# Designing a nanobody against a GIY-YIG domain-containing protein

The target is a GIY-YIG domain-containing protein from Alphaproteobacteria.

Target sequence: MKPGYVYILTNKPGGVLYIGVTSDLSQRIAQHRSRAVPGFTRDYNCERLVWCERFDSIEDARTFEHRMKKWNRAWKVARIEERNPDWRDLFEDGLMP

Starting nanobody, numbered sequentially rather than by an antibody scheme: EVQLVESGGGLVQPGGSLTLSCAASGFAVNSLDMAWYRQAPGKKRELVAGISYDGNLVYMDSVKGRFTISRDNAKNSVYLQMNSLRAEDTAVYYCAAFDLVRGQEVFYWGQGTLVTVSS

Modelled complex:
């Protein structure tokens, strides 16, 4: 099975949050940062990767992503800050799994 | 008026179990997102577990597999079953409810119940 990744982008620490899912995290984040993906992330400059998690399959990742999108903001922020209290850019800092 | 009253805290040995209860009034527990938070001395209050209005569950990594959040709509209550307790679980545990008012979260807090894990 190919792994899947759920990820959270933001425009700044404490900023707006975008949740996505992909089978290739590095490629997808590079696409967002190049602004090649039209929509919310391009319109709101959501390029900073602040959280991600690997799942055994893309189907598991999609299920988790769907559930996470329904969380209130405080729970999303708590998940980010548990592993990344300073809201570091995981892509720029080479901290992606 | 929204009120949340926690109970069930106490002293327990490492490896032990406790069940915390949160009795809610002023709203139905299945109408808002409900959560347990905890605060150890000198530390920030942190999320432990949550149950969304539609039943979606959240657990922080530190408690996953050991704690279970649940609710009973008939008793208008939320519970936290805590198993395999460790010294680092010692904290005041707070029940919380979240309402979303046009892009802003409104938080309601209980008074807290103390859990002490010590031999």
């Amino acid at each position: 099975m190919k792994p899947g990744y759920v990820y959270i982008l933001t425009n700044k620490p404490g900023g707006v949050l975008y949740i996505g899912v992909t089978s290739d995290l590095s490629q997808r984040i590079a696409q967002h940062r190049s602004r090649a993906v039209p929509g919310f992330t391009r319109d709101y400059n959501c390029e900073r990767l602040v959280w991600c998690e690997r799942f055994d399959s893309i189907e598991d990742a999609r299920t988790f992503e769907h559930r996470m999108k329904k969380w209130n903001r405080a729970w999303k922020v708590a998940r980010i800050e548990e592993r990344n209290p300073d809201w570091r850019d995981l892509f720029e800092d080479g901290l992606m799994p | 008026e929204v009120q949340l009253v926690e109970s069930g805290g106490g002293l327990v040995q490492p490896g032990g179990s406790l069940t915390l209860s949160c009795a809610a009034s002023g709203f139905a527990v299945n109408s808002l997102d409900m959560a347990w938070y905890r605060q150890a001395p000198g530390k920030k209050r942190e999320l432990v577990a949550g149950i969304s209005y539609d039943g979606n569950l959240v657990y922080m990594d530190s408690v996953k597999g050991r704690f279970t959040i649940s609710r009973d709509n008939a008793k208008n209550s939320v519970y936290l079953q805590m198993n395999s307790l460790r010294a680092e679980d010692t904290a005041v545990y707070y029940c919380a409810a979240f309402d979303l008012v046009r892009g802003q979260e409104v938080f309601y807090w209980g008074q807290g119940t103390l859990v002490t894990v010590s031999s």

All structures and binding outcomes here are computed predictions, and none has been measured in an experiment.

## Round 1

What does Glu105→Asp, in the binder's CDR3 loop, do to the starting design?

Result: The variant ranks worse, so the starting design remains the incumbent. Glu105 only grazes target Asn72 and Arg73, yet with Asp the binder cannot be placed reliably. The charge is unchanged, so the shorter reach may matter, though such faint contacts explain little.

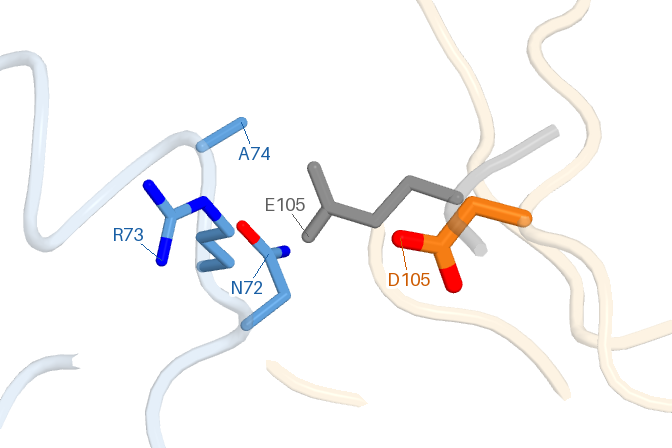
Glu105→Asp overlaid on the earlier pose, with the old side chain in gray, the new one in orange, and target Asn72, Arg73 and Ala74 in blue. Throughout, dashed lines are the polar contacts of just the one model drawn; the description keeps to bonds found in a majority of the models.

## Round 2

How does the binder fare with Ser52→Leu/Asn56→Asp, both in CDR2?

Result: Predicted binding is far stronger, and both swaps are carried forward in a new incumbent. Ser52 hardly reaches target Trp75, whereas Leu rests against Lys70, Trp71 and Trp75. Binder Asn56 lies against target Arg67 and hydrogen-bonds to its backbone, while Asp instead forms salt bridges with Arg67 and Lys70. A hydrophobic side chain plausibly suits the tryptophans and an acid the basic pair, but their contributions cannot be separated here.

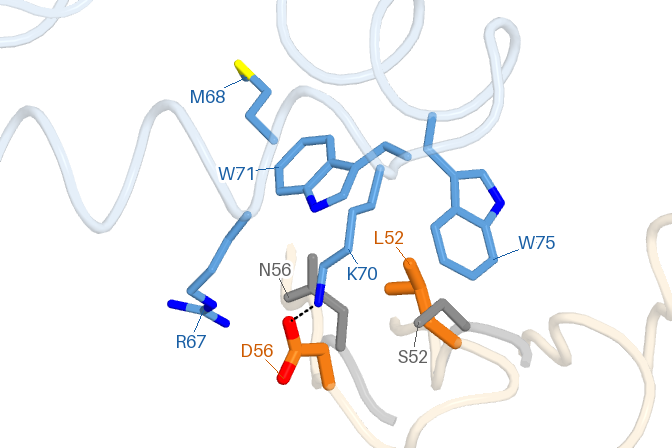
Ser52→Leu/Asn56→Asp with target Arg67, Met68, Lys70, Trp71 and Trp75.

## Round 3

What follows from Asp54→Tyr in the binder's CDR2?

Result: It scores far below the incumbent. Asp54 forms a salt bridge with target Lys70, which a neutral, bulky ring cannot reproduce. That loss may be why the variant finds no dependable binding position.

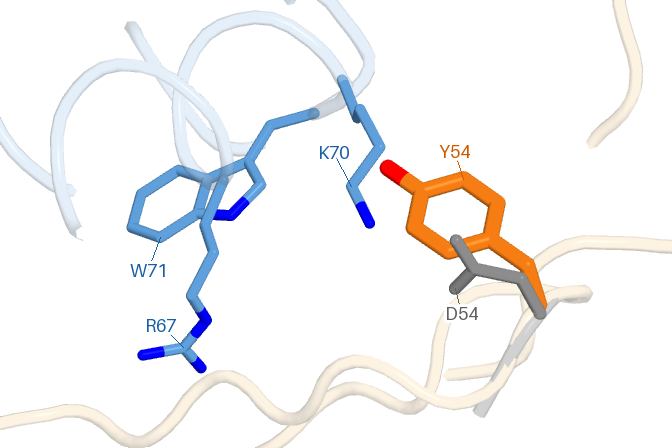
Asp54→Tyr laid onto the earlier pose, near target Arg67, Lys70 and Trp71.

## Round 4

How does Gly50→Met/Phe98→Gln, spanning CDR2 and CDR3, compare with the incumbent?

Result: The pair is predicted to be severely damaging. In the incumbent, Gly50 skims target Trp75 and Phe98 leans on target Asn72, while the variant's placement is uncertain. Met could crowd the tryptophan by adding a side chain where there was none, but neither swap is tested alone.

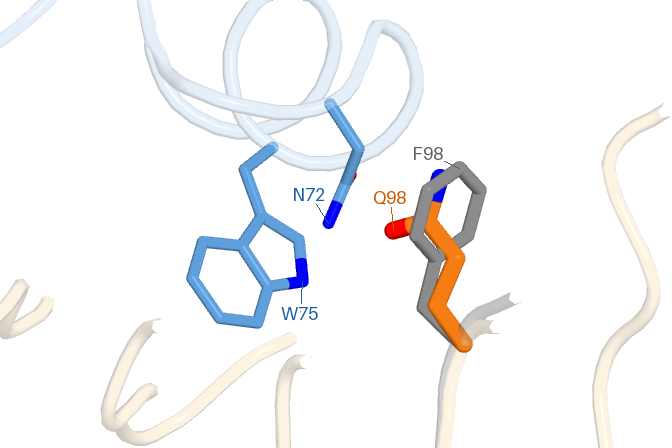
Phe98→Gln superimposed on the earlier pose, beside target Asn72 and Trp75.

## Round 5

What happens when CDR3 takes Phe98→Met/Glu105→Tyr?

Result: Predicted binding is much weaker. The binder gives up the ring that meets target Asn72 and an acid at the fringe of target Arg73 and Ala74. Losing negative charge near an arginine might contribute, but with no trustworthy complex to inspect, the cause stays open.

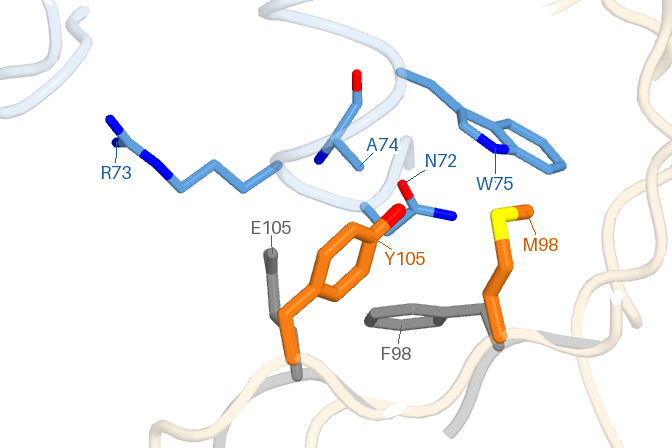
Phe98→Met/Glu105→Tyr on the earlier pose, with target Asn72, Arg73, Ala74 and Trp75.

## Round 6

Where does Ile51→Leu/Phe107→Asp, in CDR2 and CDR3, rank?

Result: It ranks worse than the incumbent. Binder residue 51 stays marginal to target Trp75 either way. Phe107 covers target Ala74, whereas Asp finds no lasting partner. Elsewhere, binder Asp33 loses its hydrogen bond to target Asn72, and binder Phe98 shifts from Asn72 to Trp75. The contacts suggest that a small charged group suits the alanine's nonpolar surface poorly, although the swap at 51 may share the blame.

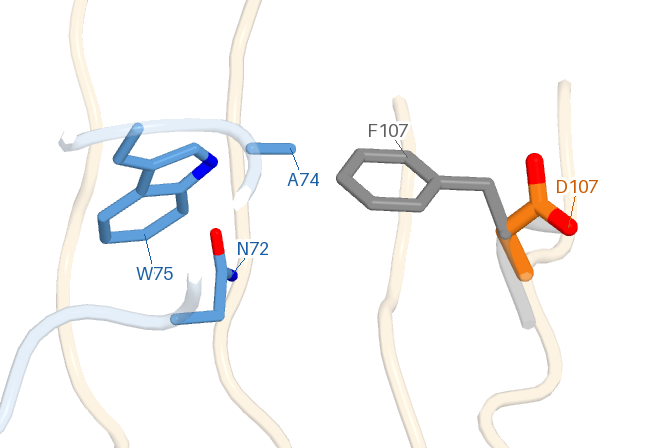
Phe107→Asp with target Asn72, Ala74 and Trp75.

## Round 7

What is the effect of Asp56→Asn/Gln104→Arg, in CDR2 and CDR3?

Result: The variant falls far below the incumbent and has no well-defined docking position. Neutral Asn cannot keep the salt bridges from Asp56 to target Arg67 and Lys70. Binder Gln104 has no consistent contact, but Arg adds positive charge to a binder facing a basic surface. Both swaps may therefore worsen the charge match.

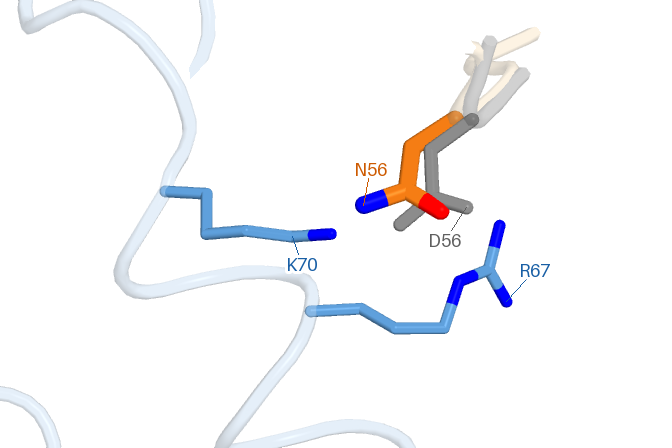
Asp56→Asn overlaid on the earlier pose, beside target Arg67 and Lys70.

## Round 8

How does the binder respond to Ile51→Met/Glu105→Leu, in CDR2 and CDR3?

Result: It ranks far worse, and its position on the target is unresolved. Ile51 only brushes target Trp75, as Glu105 does target Arg73 and Ala74. These light contacts do not account for so large a drop, though the lost charge or a change in loop support might.

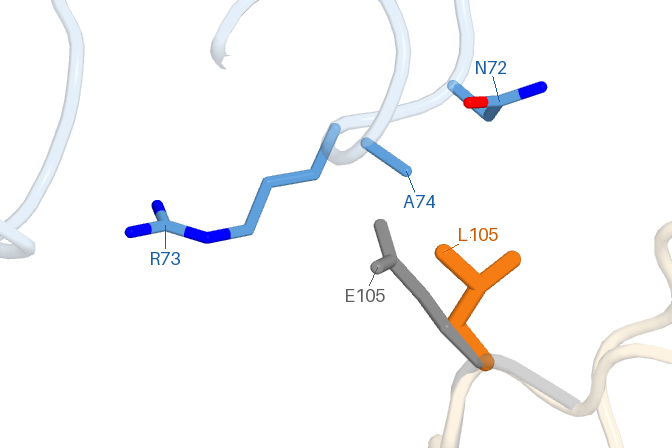
Glu105→Leu on the earlier pose, near target Asn72, Arg73 and Ala74.

## Round 9

What comes of Asp56→Gly/Phe98→Trp, again in CDR2 and CDR3?

Result: Predicted binding weakens sharply, and no convincing complex emerges. Gly removes the carboxylate that pairs with target Arg67 and Lys70, while Trp enlarges the ring next to target Asn72. Lost attraction, a looser loop and crowding are all possible causes.

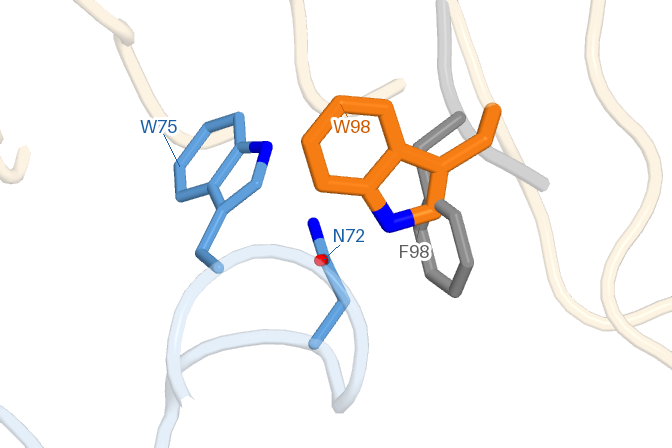
Phe98→Trp laid onto the earlier pose, with target Asn72 and Trp75.

## Round 10

How does Asp33→Phe, in the binder's CDR1, score?

Result: It scores far below the incumbent. Asp33 hydrogen-bonds to target Asn72 while sitting against Trp75. The Phe side chain cannot make that bond and needs more room, which may explain why the binder no longer docks reliably.

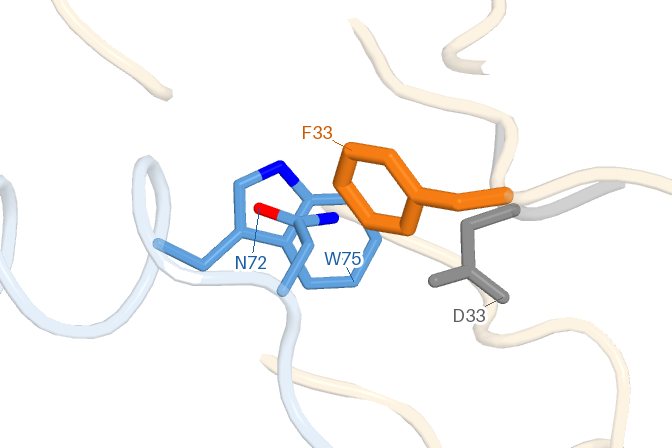
Asp33→Phe superimposed on the earlier pose, next to target Asn72 and Trp75.

## Round 11

What does Asp33→Asn do at the same binder position?

Result: The swap is predicted to be tolerated, ranking about level with the incumbent, which keeps Asp33. Asn preserves both the hydrogen bond to target Asn72 and the contact with Trp75. Size and hydrogen bonding therefore seem to matter more here than charge.

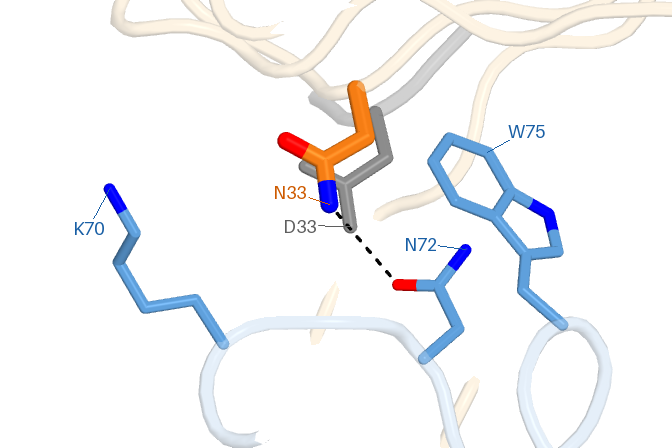
Asp33→Asn with target Lys70, Asn72 and Trp75.

## Round 12

What is predicted for Asp54→Ser in CDR2?

Result: The variant ranks far worse, with no settled placement. Ser is small and polar but cannot replace the salt bridge to target Lys70. Since both Ser and Tyr fare badly, missing charge is a likelier explanation than excess bulk.

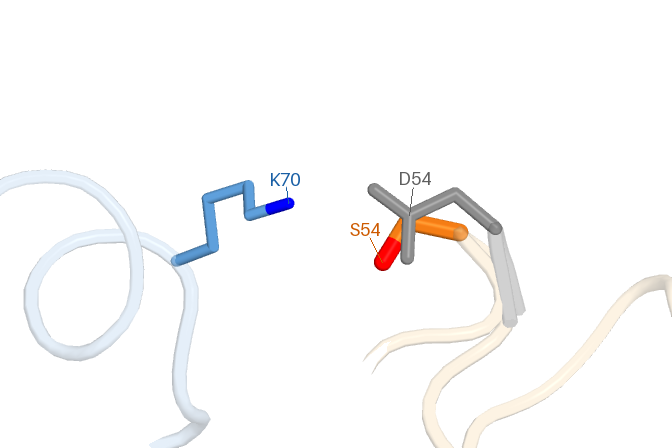
Asp54→Ser on the earlier pose, beside target Lys70.

## Round 13

How does Tyr59→Asp/Phe98→Asn, in CDR2 and CDR3, compare?

Result: Predicted binding is essentially unchanged, and the incumbent stays. Binder residue 59 hydrogen-bonds to target Arg79 through its own backbone, so the bond can survive a new side chain. Asn98 replaces the ring's contact with target Asn72 by a hydrogen bond, and binder Glu105 gains one to the backbone of target Ala74. The new polar bonds may simply offset the lost packing.

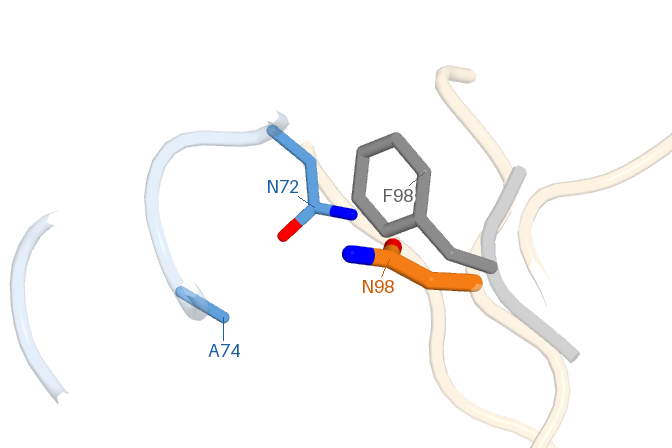
Phe98→Asn with target Asn72 and Ala74.

## Round 14

Where does the CDR2 swap Asp54→Gln leave the design?

Result: It is predicted to be highly damaging, leaving the binding geometry in doubt. Gln can form hydrogen bonds but offers no negative charge to target Lys70. Neutral replacements of quite different sizes now give the same outcome, strengthening the inference that the salt bridge matters.

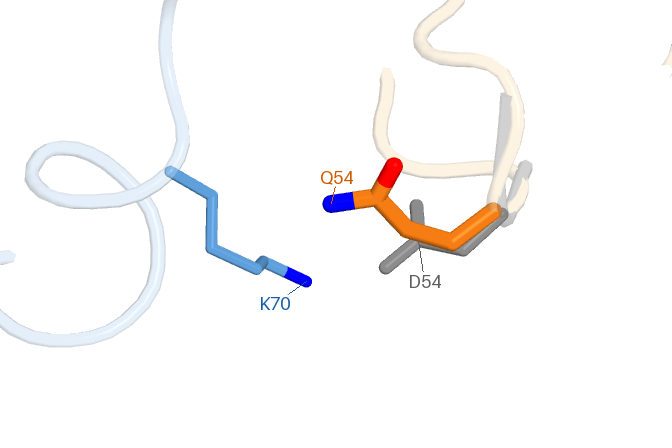
Asp54→Gln overlaid on the earlier pose, with target Lys70.

## Round 15

What follows from Leu52→Phe/Phe98→Glu, in CDR2 and CDR3?

Result: The pair scores far below the incumbent and yields no reliable arrangement. Leu52 fits among target Lys70, Trp71 and Trp75, where a rigid ring may be too large. Glu98 could also bury a charge near target Asn72. Either swap, or both, may be responsible.

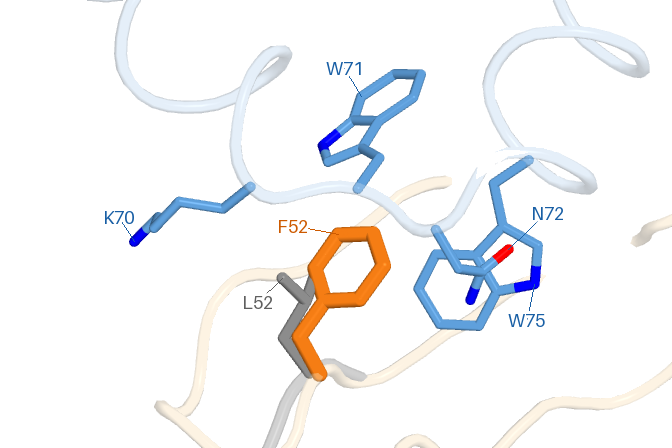
Leu52→Phe on the earlier pose, among target Lys70, Trp71, Asn72 and Trp75.

## Round 16

How does the design fare with Gly50→Pro/Glu105→Val, in CDR2 and CDR3?

Result: Predicted binding is far weaker, and the modelled placement is doubtful. Gly50 lies just within reach of target Trp75, and Pro may distort the backbone there. Val meanwhile removes the acid near target Arg73 and Ala74, so the drop cannot be assigned to Pro alone.

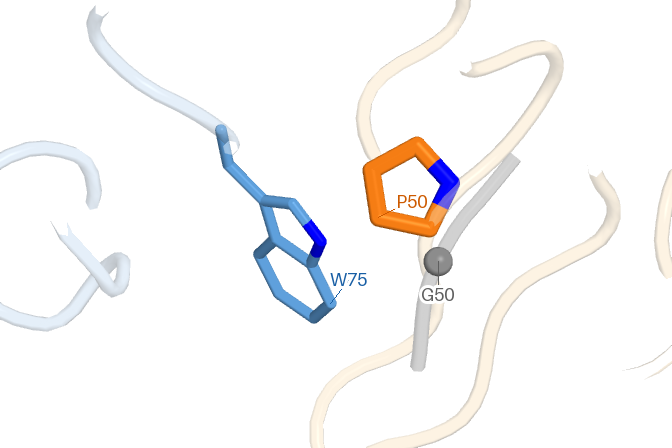
Gly50→Pro beside target Trp75.

## Round 17

What is the effect of Asp33→Gln in CDR1?

Result: It ranks worse than the incumbent. Gln keeps the hydrogen bond to target Asn72 and the contact with Trp75, but binder Phe107 comes away from target Ala74. Given that Asn is tolerated, the extra length probably disturbs the neighboring fit.

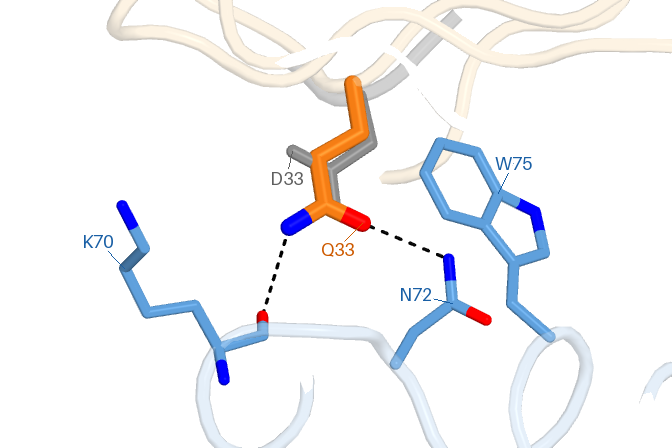
Asp33→Gln with target Lys70, Asn72 and Trp75.

## Round 18

How does Asp56→Phe, in CDR2, rank?

Result: The variant scores below the incumbent. Salt bridges to target Arg67 and Lys70 give way to ring contacts with Arg67 and Trp71, while binder Asp54 picks up a salt bridge to Arg67. These gains appear to compensate only partly for the missing acid.

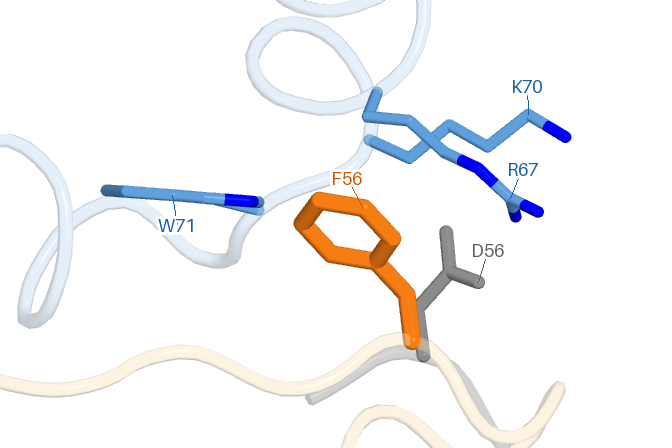
Asp56→Phe with target Arg67, Lys70 and Trp71.

## Round 19

What happens with Phe98→Ile in CDR3?

Result: The swap is predicted to be advantageous and joins the incumbent. Where Phe leans on target Asn72, Ile nestles against Trp75. Binder framework residue Tyr37 gains a hydrogen bond to that tryptophan, and binder Glu105 now contacts target Asn72 and hydrogen-bonds to the backbone of Ala74. A smaller, branched hydrophobic side chain may let its neighbors close in around the target.

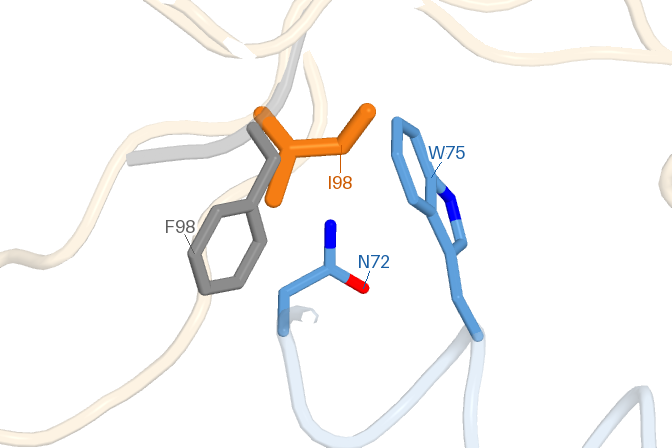
Phe98→Ile with target Asn72 and Trp75.

## What the predictions favor

The best design carries Ser52→Leu/Asn56→Asp/Phe98→Ile. It ranks far better than the start, and its interface is predicted with moderate confidence.

Final sequence: EVQLVESGGGLVQPGGSLTLSCAASGFAVNSLDMAWYRQAPGKKRELVAGILYDGDLVYMDSVKGRFTISRDNAKNSVYLQMNSLRAEDTAVYYCAAIDLVRGQEVFYWGQGTLVTVSS

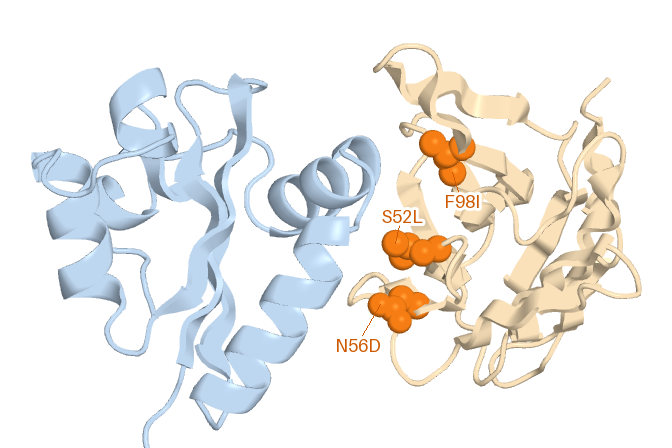
The whole final complex, with the target in pale blue, the binder in pale orange and the side chains that differ from the start as orange spheres.

The predictions favor a snug, mostly hydrophobic setting for Trp75, which sits on a target helix. Binder Ala35, Leu47, Leu52, Val58 and Ile98 supply it, and Tyr37 adds a hydrogen bond. Medium-sized aliphatic side chains appear to suit 52 and 98, although only Ile98 is tested alone. Binder position 33 does best with a short polar residue, Asp or Asn, facing target loop residue Asn72.

Target Arg67 and Lys70 favor acids at binder positions 54 and 56, with the strongest evidence for Asp54. Around target Ala74, the favored design keeps binder Phe107 and Glu105. Further along, binder Met60 meets target Ala78 and Glu82, and binder Asp61 pairs with target Arg83, but neither position is varied. Binder residue 59 bonds through its backbone and seems less demanding.

The predictions argue against neutralizing binder 54 or 56, lengthening or enlarging 33, and shortening Glu105. Replacing Gly50 or Ile51, or putting Phe at 52, Arg at 104 or Asp at 107, also looks unfavorable, though that evidence comes only from paired swaps.